A nanobody against a bacterial transketolase C-terminal domain

The starting design was a nanobody of 124 residues with no well-defined resting place on its target, a bacterial protein containing a transketolase C-terminal domain. All structures and binding effects described here were computed, and none was measured in a laboratory.

Target sequence: MTSTDRYQKEEPFKIGKAIKYREGSDITIISTGIMLDESLKAAGELEKQGVSAELLHIHTIKPIDKEAIIASAAKTKHVITVEEHSIIGGLGSAVAEVLSENQPAKLRRIGTNDRFGVSGKMDELLDLFELRAHRIISTANELLGHRVTS

Starting design: QVQLQESGGGLVQAGGSLRLSCAASGRTRSIAVMGWFRQAPGKEREFVAAISWYPGNTYDADSVKGRFAISRDNAKNTVYLQMNSLKPEDTAVYYCAAQYYYYLEIREEDVDYWGQGTQVTVSS

The predicted pose of the binder on its target:
């Protein structure tokens, strides 16, 4: 018998190409780095709420997959970026540049901002920076003009 | 809502092969993962295999790894379970399962839609 870990690996990435994990029509979630798992959780919960979320995962920011971003934004008109770094100079900035020059869409960027001197275990840092599925869900509903419960 | 229709079950001799199909209809774009469970007489229902709608990642239970292969036909919204080298202990009702959540090792409590089941009987 072969180990189950051979069948649970991520799709091989190509430089400059995004990987689609979910097709959707209401909102586009673009994740990078370790934010894939929380973004997958968020997309699933959004679907249960009746929100059709597309999920693109981006491994490379330079070059970034402009075609995938443009096509998705043209369909959904609403984009959220999710990264475990500052939104300044990272995924969110690169996506904002693509959208502003090619395909206007409402954008919200989720990241850590430039916080001073923080370290700790991964789960604790995700909690501290509010980089969890519920933040993505609430941001999506706010962006779509849906009622947001506090 | 989503409806799941299994087909392809039946009686087969040990060592033989069988291919199960599960056609999804209705609001199928909401589905992230589809898969198969099975329940043998007197046993709890157990996970067999799963495949994601995108990008097509698969996960097989250890008991069937190397013998069963799950696949998907995007054009037909259909998932298949190719079962080879069948053993009498593979005898069970096989259920198609679908869920909104992206989690390849499907837990029974997280399944959003079930099929009616199809009987597979492996004789000696």
């Amino acid at each position: 018998m072969t180990s189950t870990d051979r069948y649970q690996k991520e799709e091989p990435f190509k430089i400059g190409k995004a990987i689609k994990y979910r097709e959707g029509s209401d909102i586009t979630i673009i994740s990078t780095g370790i934010m894939l798992d929380e973004s997958l959780k968020a997309a699933g919960e959004l679907e249960k709420q009746g929100v059709s979320a597309e999920l693109l995962h981006i491994h490379t920011i330079k070059p970034i997959d402009k075609e995938a971003i443009i096509a998705s934004a043209a369909k959904t008109k609403h984009v959220i970026t999710v990264e475990e770094h500052s939104i300044i100079g990272g995924l969110g900035s690169a996506v904002a540049e693509v959208l502003s020059e090619n395909q206007p869409a409402k954008l919200r960027r989720i990241g850590t901002n430039d916080r001073f001197g923080v370290s700790g275990k991964m789960d604790e840092l995700l909690d501290l920076f509010e980089l969890r599925a519920h933040r993505i869900i609430s941001t999506a509903n706010e962006l779509l003009g849906h009622r947001v419960t506090s | 809502q989503v409806q799941l229709q299994e087909s392809g079950g039946g009686l087969v001799q040990a060592g033989g092969s069988l291919r199960l199909s599960c056609a999804a209809s209705g609001r199928t774009r909401s589905i992230a993962v589809m898969g198969w469970f099975r329940q043998a007489p007197g046993k709890e229902r157990e996970f067999v295999a799963a495949i994601s709608w995108y990008p097509g990642n698969t996960y097989d239970a250890d008991s069937v790894k190397g013998r069963f292969a799950i696949s998907r036909d995007n054009a037909k919204n259909t998932v298949y379970l190719q079962m080879n080298s069948l053993k009498p202990e593979d005898t069970a009702v096989y259920y198609c399962a679908a869920q909104y959540y992206y989690y390849l090792e499907i837990r029974e409590e997280d399944v959003d839609y079930w099929g009616q089941g199809t009987q597979v009987t492996v004789s000696s």

Residues are numbered sequentially along each chain, not by an antibody scheme. Each trial mutated the working design, meaning the best one so far, and was compared with it.

The first trial made Ser30→Asn in the nanobody's CDR1, and with this mutation the binder was predicted to bind the target less well. A small hydroxyl side chain gave way to a longer amide, but neither version settled into a reliable pose, so no contact could account for the difference.

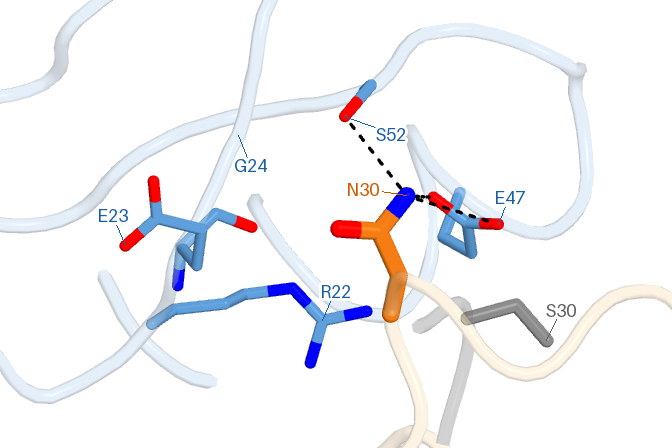
Ser30→Asn near target Arg22, Glu23 and Glu47, with the old side chain in gray, the new one in orange and target residues in blue. Dashes in these pictures mark polar contacts in a single prediction; the discussion ignores those that don't recur across predictions.

In the Tyr100→Phe + Tyr102→Ile variant, predicted recognition of the target was poorer than in the working design. The pair removed two hydroxyls and an aromatic ring from CDR3. Placement remained uncertain, and the effects of the two mutations could not be separated.

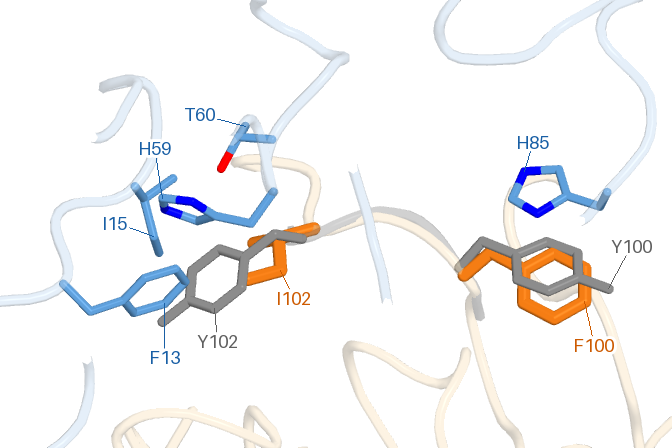
Tyr100→Phe + Tyr102→Ile, with the old binder laid onto the new pose near target Phe13, Ile15 and His59.

After Tyr54→Gly in CDR2, the binder was predicted to bind more loosely. Glycine gives up the whole side chain and makes a loop more flexible. Either might have mattered, though there was no dependable pose in which to check.

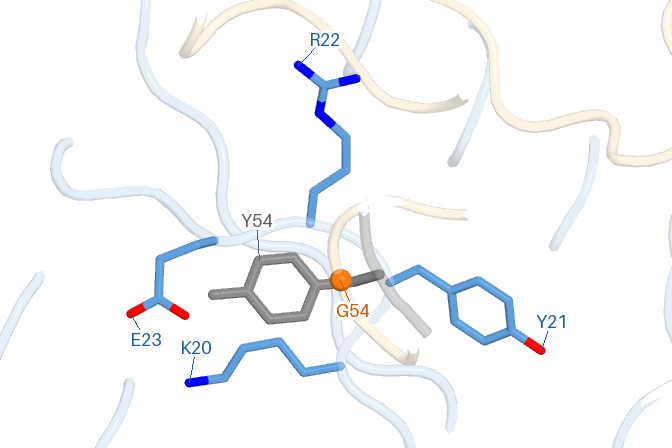
Tyr54→Gly near target Lys20, Tyr21, Arg22 and Glu23.

The interaction between the target and the Thr58→Leu variant was predicted to suffer. A larger hydrophobic side chain at this CDR2 position left the binder's location unresolved, and the cause of the loss was unclear.

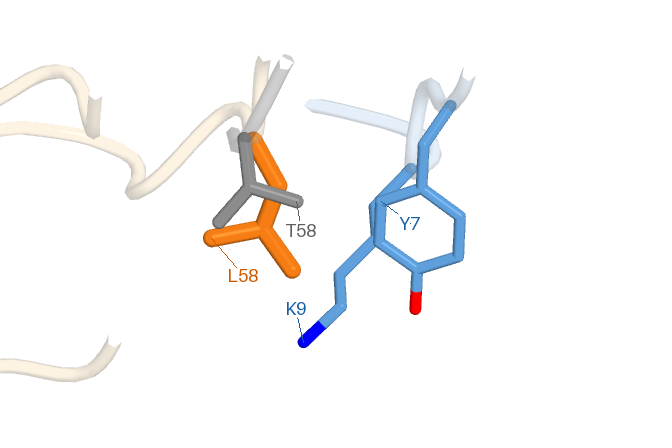
Thr58→Leu, with the old binder laid onto the new pose near target Tyr7 and Lys9.

Tyr102→Asp was predicted to disfavor complex formation. It exchanged a broad CDR3 ring for a short, charged group, again without a settled pose before or after. The starting sequence remained the working design.

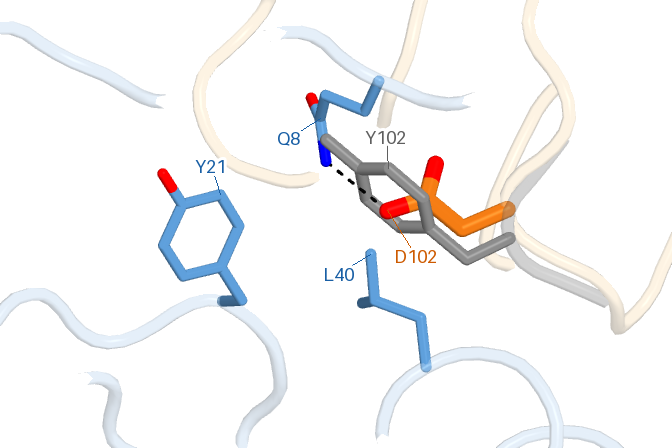
Tyr102→Asp near target Gln8, Tyr21 and Leu40.

With Tyr103→Glu in CDR3, the binder was predicted to bind far better. It now took up a defined position, with the neighboring Tyr102 lying against target Tyr21 and Leu40. Glu103 itself made no consistent contact with the target at this stage, so direct interactions did not explain the gain. The charge may have changed how the tyrosine-rich loop presented itself. This variant became the working design.

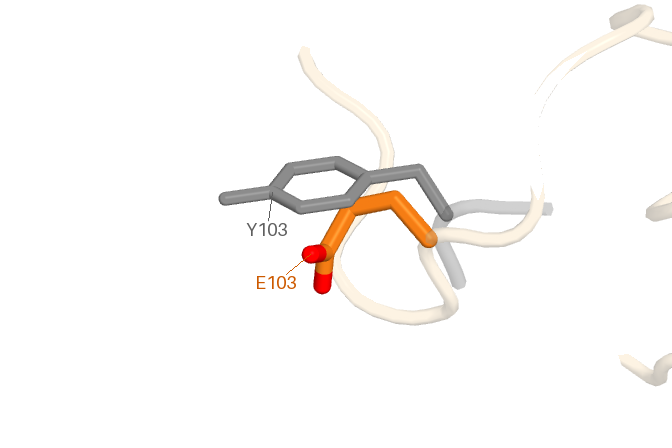
Tyr103→Glu, with no target residue close enough to be drawn.

In the Tyr102→Ile variant, predicted recognition was far poorer than in the working design. The tyrosine had rested on target Tyr21 and Leu40, and with isoleucine the binder lost its defined pose. Hydrophobic character alone was evidently insufficient, perhaps because a short, branched side chain could not cover this patch as a flat ring did.

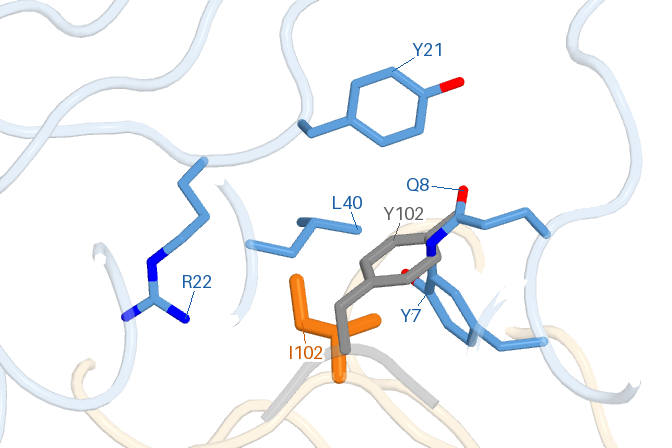
Tyr102→Ile near target Tyr7, Tyr21 and Leu40.

After Arg29→Ser in CDR1, the binder was predicted to bind tighter. Arginine had only grazed target Arg22 and Glu47, and serine did much the same while also brushing Glu23. The larger changes lay elsewhere. Binder Tyr59 gained packing against target Tyr7, and binder Tyr101 against Glu45. Binder Asn57 moved its hydrogen bond from the backbone of target Glu11 to that of Glu10, although it stopped packing on Glu10, and binder Pro55 left Glu11. Removing a long, little-used side chain may have let the nanobody reseat itself. The mutation was kept.

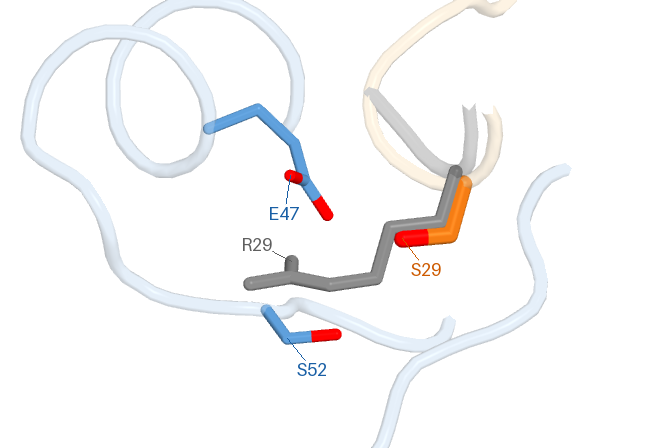
Arg29→Ser near target Glu47 and Ser52.

The interaction between the target and the Ser29→Thr + Asn57→Asp variant was predicted to benefit greatly. Thr29 made the same glancing contacts as serine. In CDR2, Asn57 had lain against target Lys9 and hydrogen-bonded to the Glu10 backbone. Asp57 gave up that bond, formed a salt bridge with Lys9 and packed against both Lys9 and Tyr7. The new charge pair was a plausible source of the gain, but the trial did not isolate it. Both mutations were carried forward.

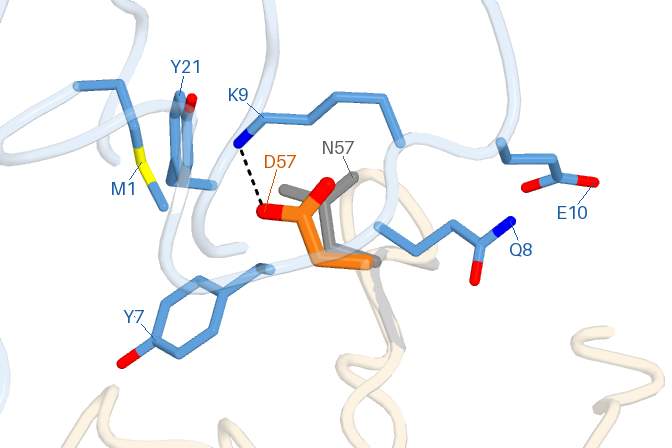
Asn57→Asp near target Tyr7, Lys9 and Glu10.

Gly56→Asn + Glu103→Leu was predicted to disfavor complex formation strongly. In the working design, Glu103 had by now acquired a salt bridge with target Arg6 and a hydrogen bond to Tyr7, neither of which a leucine side chain can make. Gly56, in CDR2, had only skimmed target Gln8 and Glu10. The variant had no reliable pose, and either mutation could have been responsible.

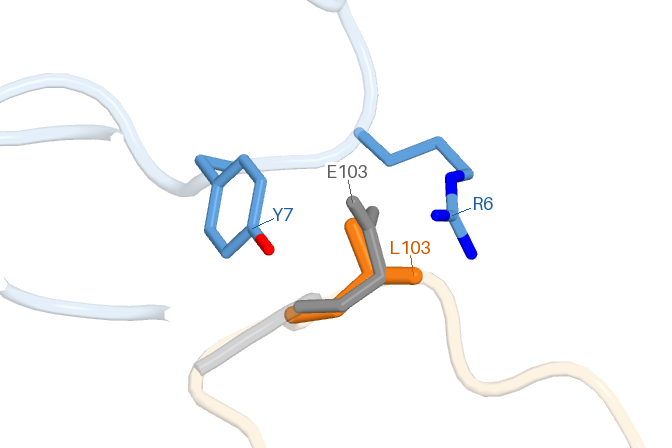
Glu103→Leu near target Arg6 and Tyr7.

When Gly56→Tyr was made, the binder was predicted to bind far worse. Glycine's faint contact with target Gln8 and Glu10 gave way to an uncertain placement of the whole nanobody. There may have been no room for a ring, or CDR2 may have needed a backbone shape that glycine adopts most easily. Either reading would also fit the preceding result with asparagine.

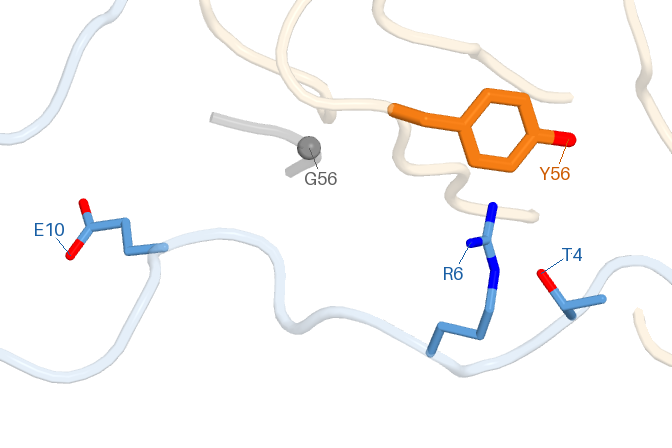
Gly56→Tyr near target Thr4, Arg6 and Glu10.

In the Asp57→Pro variant, predicted recognition was far poorer than in the working design. Aspartate had paired with target Lys9 and leaned on Tyr7, whereas the proline variant found no settled position. Proline removes the charge and also constrains the backbone, so it probably disturbed the loop as well as the salt bridge.

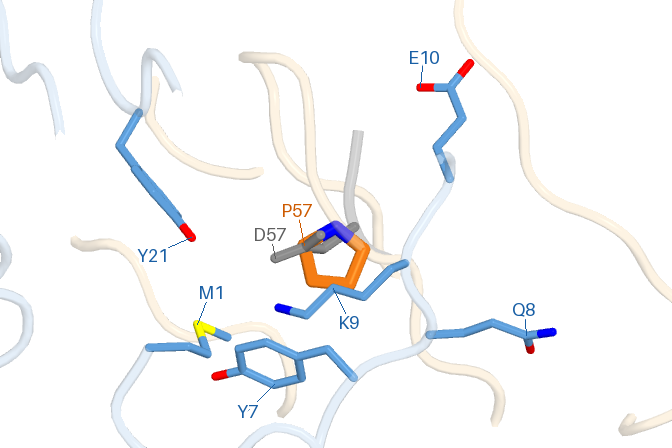
Asp57→Pro, with the variant laid onto the earlier design's pose near target Tyr7, Gln8 and Lys9.

After Met34→Val in CDR1, the binder was expected to bind tighter. Neither residue made steady contact with the target, but binder Tyr100 gained packing against target Glu47. Position 34 usually points into a nanobody's core, so the compact valine may have acted indirectly, by adjusting the support beneath the loops. It joined the working design.

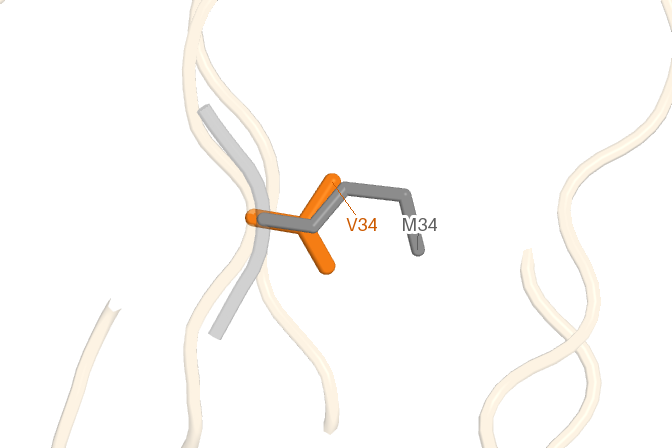
Met34→Val, with no target residue close enough to be drawn.

The interaction between the target and the Tyr101→Gln + Tyr102→Asn variant was predicted to suffer greatly. Tyr101 had lain along a target helix, covering Gly44, Glu45 and Lys48 and hydrogen-bonding to Glu45, while glutamine retained only Gly44. Tyr102 had reached target Thr4, Tyr7, Tyr21 and Leu40, while asparagine kept the Leu40 packing and made a hydrogen bond to the Tyr21 backbone.

Farther away, binder Ser30 lost its packing on target Glu47, and framework Arg72 lost a salt bridge with target Glu10. Binder Asp57 left target Tyr7 but gained a hydrogen bond to the Glu10 backbone. The new hydrogen bonds apparently could not replace the surface covered by two rings, although each mutation's share was unknown.

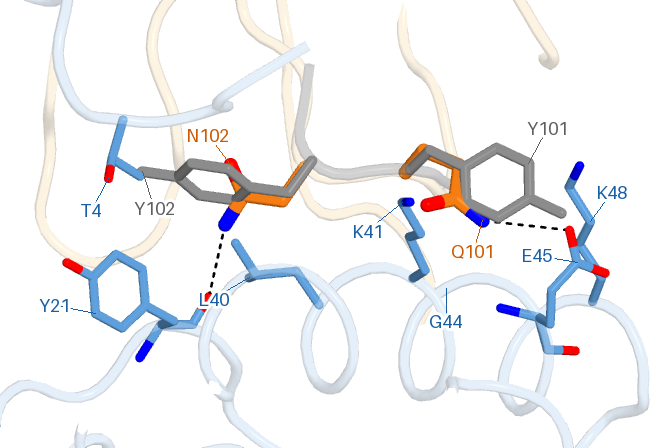
Tyr101→Gln + Tyr102→Asn near target Tyr21, Leu40, Gly44, Glu45 and Lys48.

Asp57→Ser was predicted to disfavor complex formation. Serine hydrogen-bonded to target Glu11, and binder Pro55 regained contact with that residue, but the salt bridge to Lys9 and the packing on Tyr7 and Lys9 disappeared. So did the pairing of binder Arg72 with target Glu10 and a hydrogen bond from the binder's Leu104 backbone to target Tyr7. The aspartate thus seemed to help hold neighboring contacts in register. The loss was milder than with proline, consistent with serine sparing the loop's backbone.

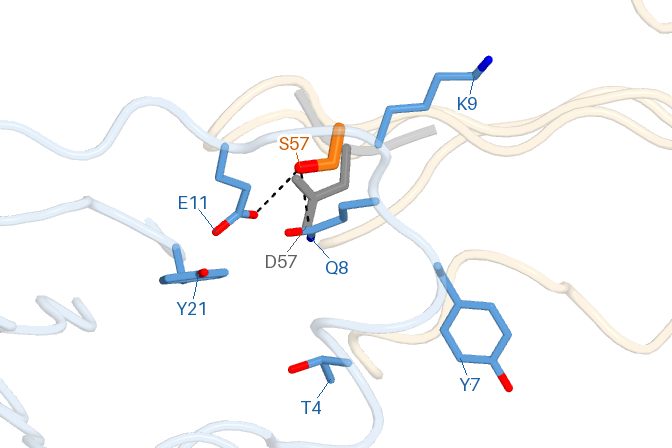
Asp57→Ser near target Tyr7, Lys9 and Glu11.

With Tyr54→Phe, the binder was predicted to bind about equally well. Both rings rested against target Lys20, Tyr21 and Glu23, suggesting that the hydroxyl contributed little. The working design kept its tyrosine.

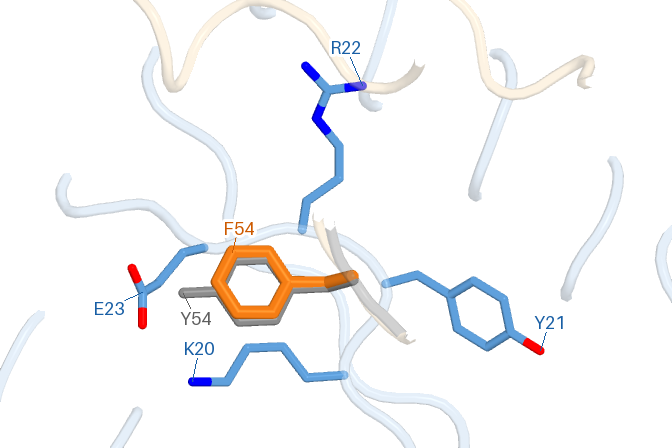
Tyr54→Phe near target Lys20, Tyr21 and Glu23.

The best design overall carried Arg29→Thr + Met34→Val + Asn57→Asp + Tyr103→Glu. It had a well-defined modelled interface and was predicted to bind far better than the starting design.

Final design: QVQLQESGGGLVQAGGSLRLSCAASGRTTSIAVVGWFRQAPGKEREFVAAISWYPGDTYDADSVKGRFAISRDNAKNTVYLQMNSLKPEDTAVYYCAAQYYYELEIREEDVDYWGQGTQVTVSS

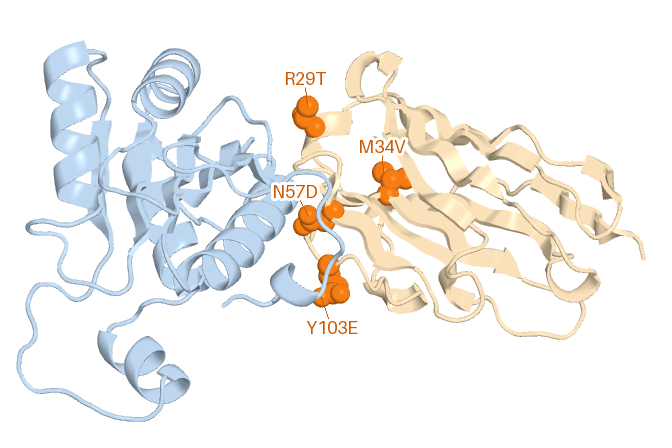
The whole final complex, with the target in pale blue, the binder in pale orange and side chains that differ from the start as orange spheres.

For this target, the predictions favored aromatic packing flanked by complementary charges. Binder Tyr102 covered the patch around target Tyr21 and Leu40, Tyr100 and Tyr101 lay along the helix from Gly44 to Lys48, and either tyrosine or phenylalanine served at binder position 54. Acidic side chains suited the target's N-terminal segment, with Asp57 meeting target Lys9, and Glu103 and Glu105 meeting target Arg6. Binder Arg27 and Arg72 paired with target Glu47 and Glu10, though these arginines and Glu105 were never varied.

The predictions also favored a small polar residue at binder position 29, valine at 34 and glycine at 56. They argued against shrinking the ring at 102, replacing the rings at 101 and 102 together with amides, adding bulk at 56, and giving up the acid at 57, especially for proline.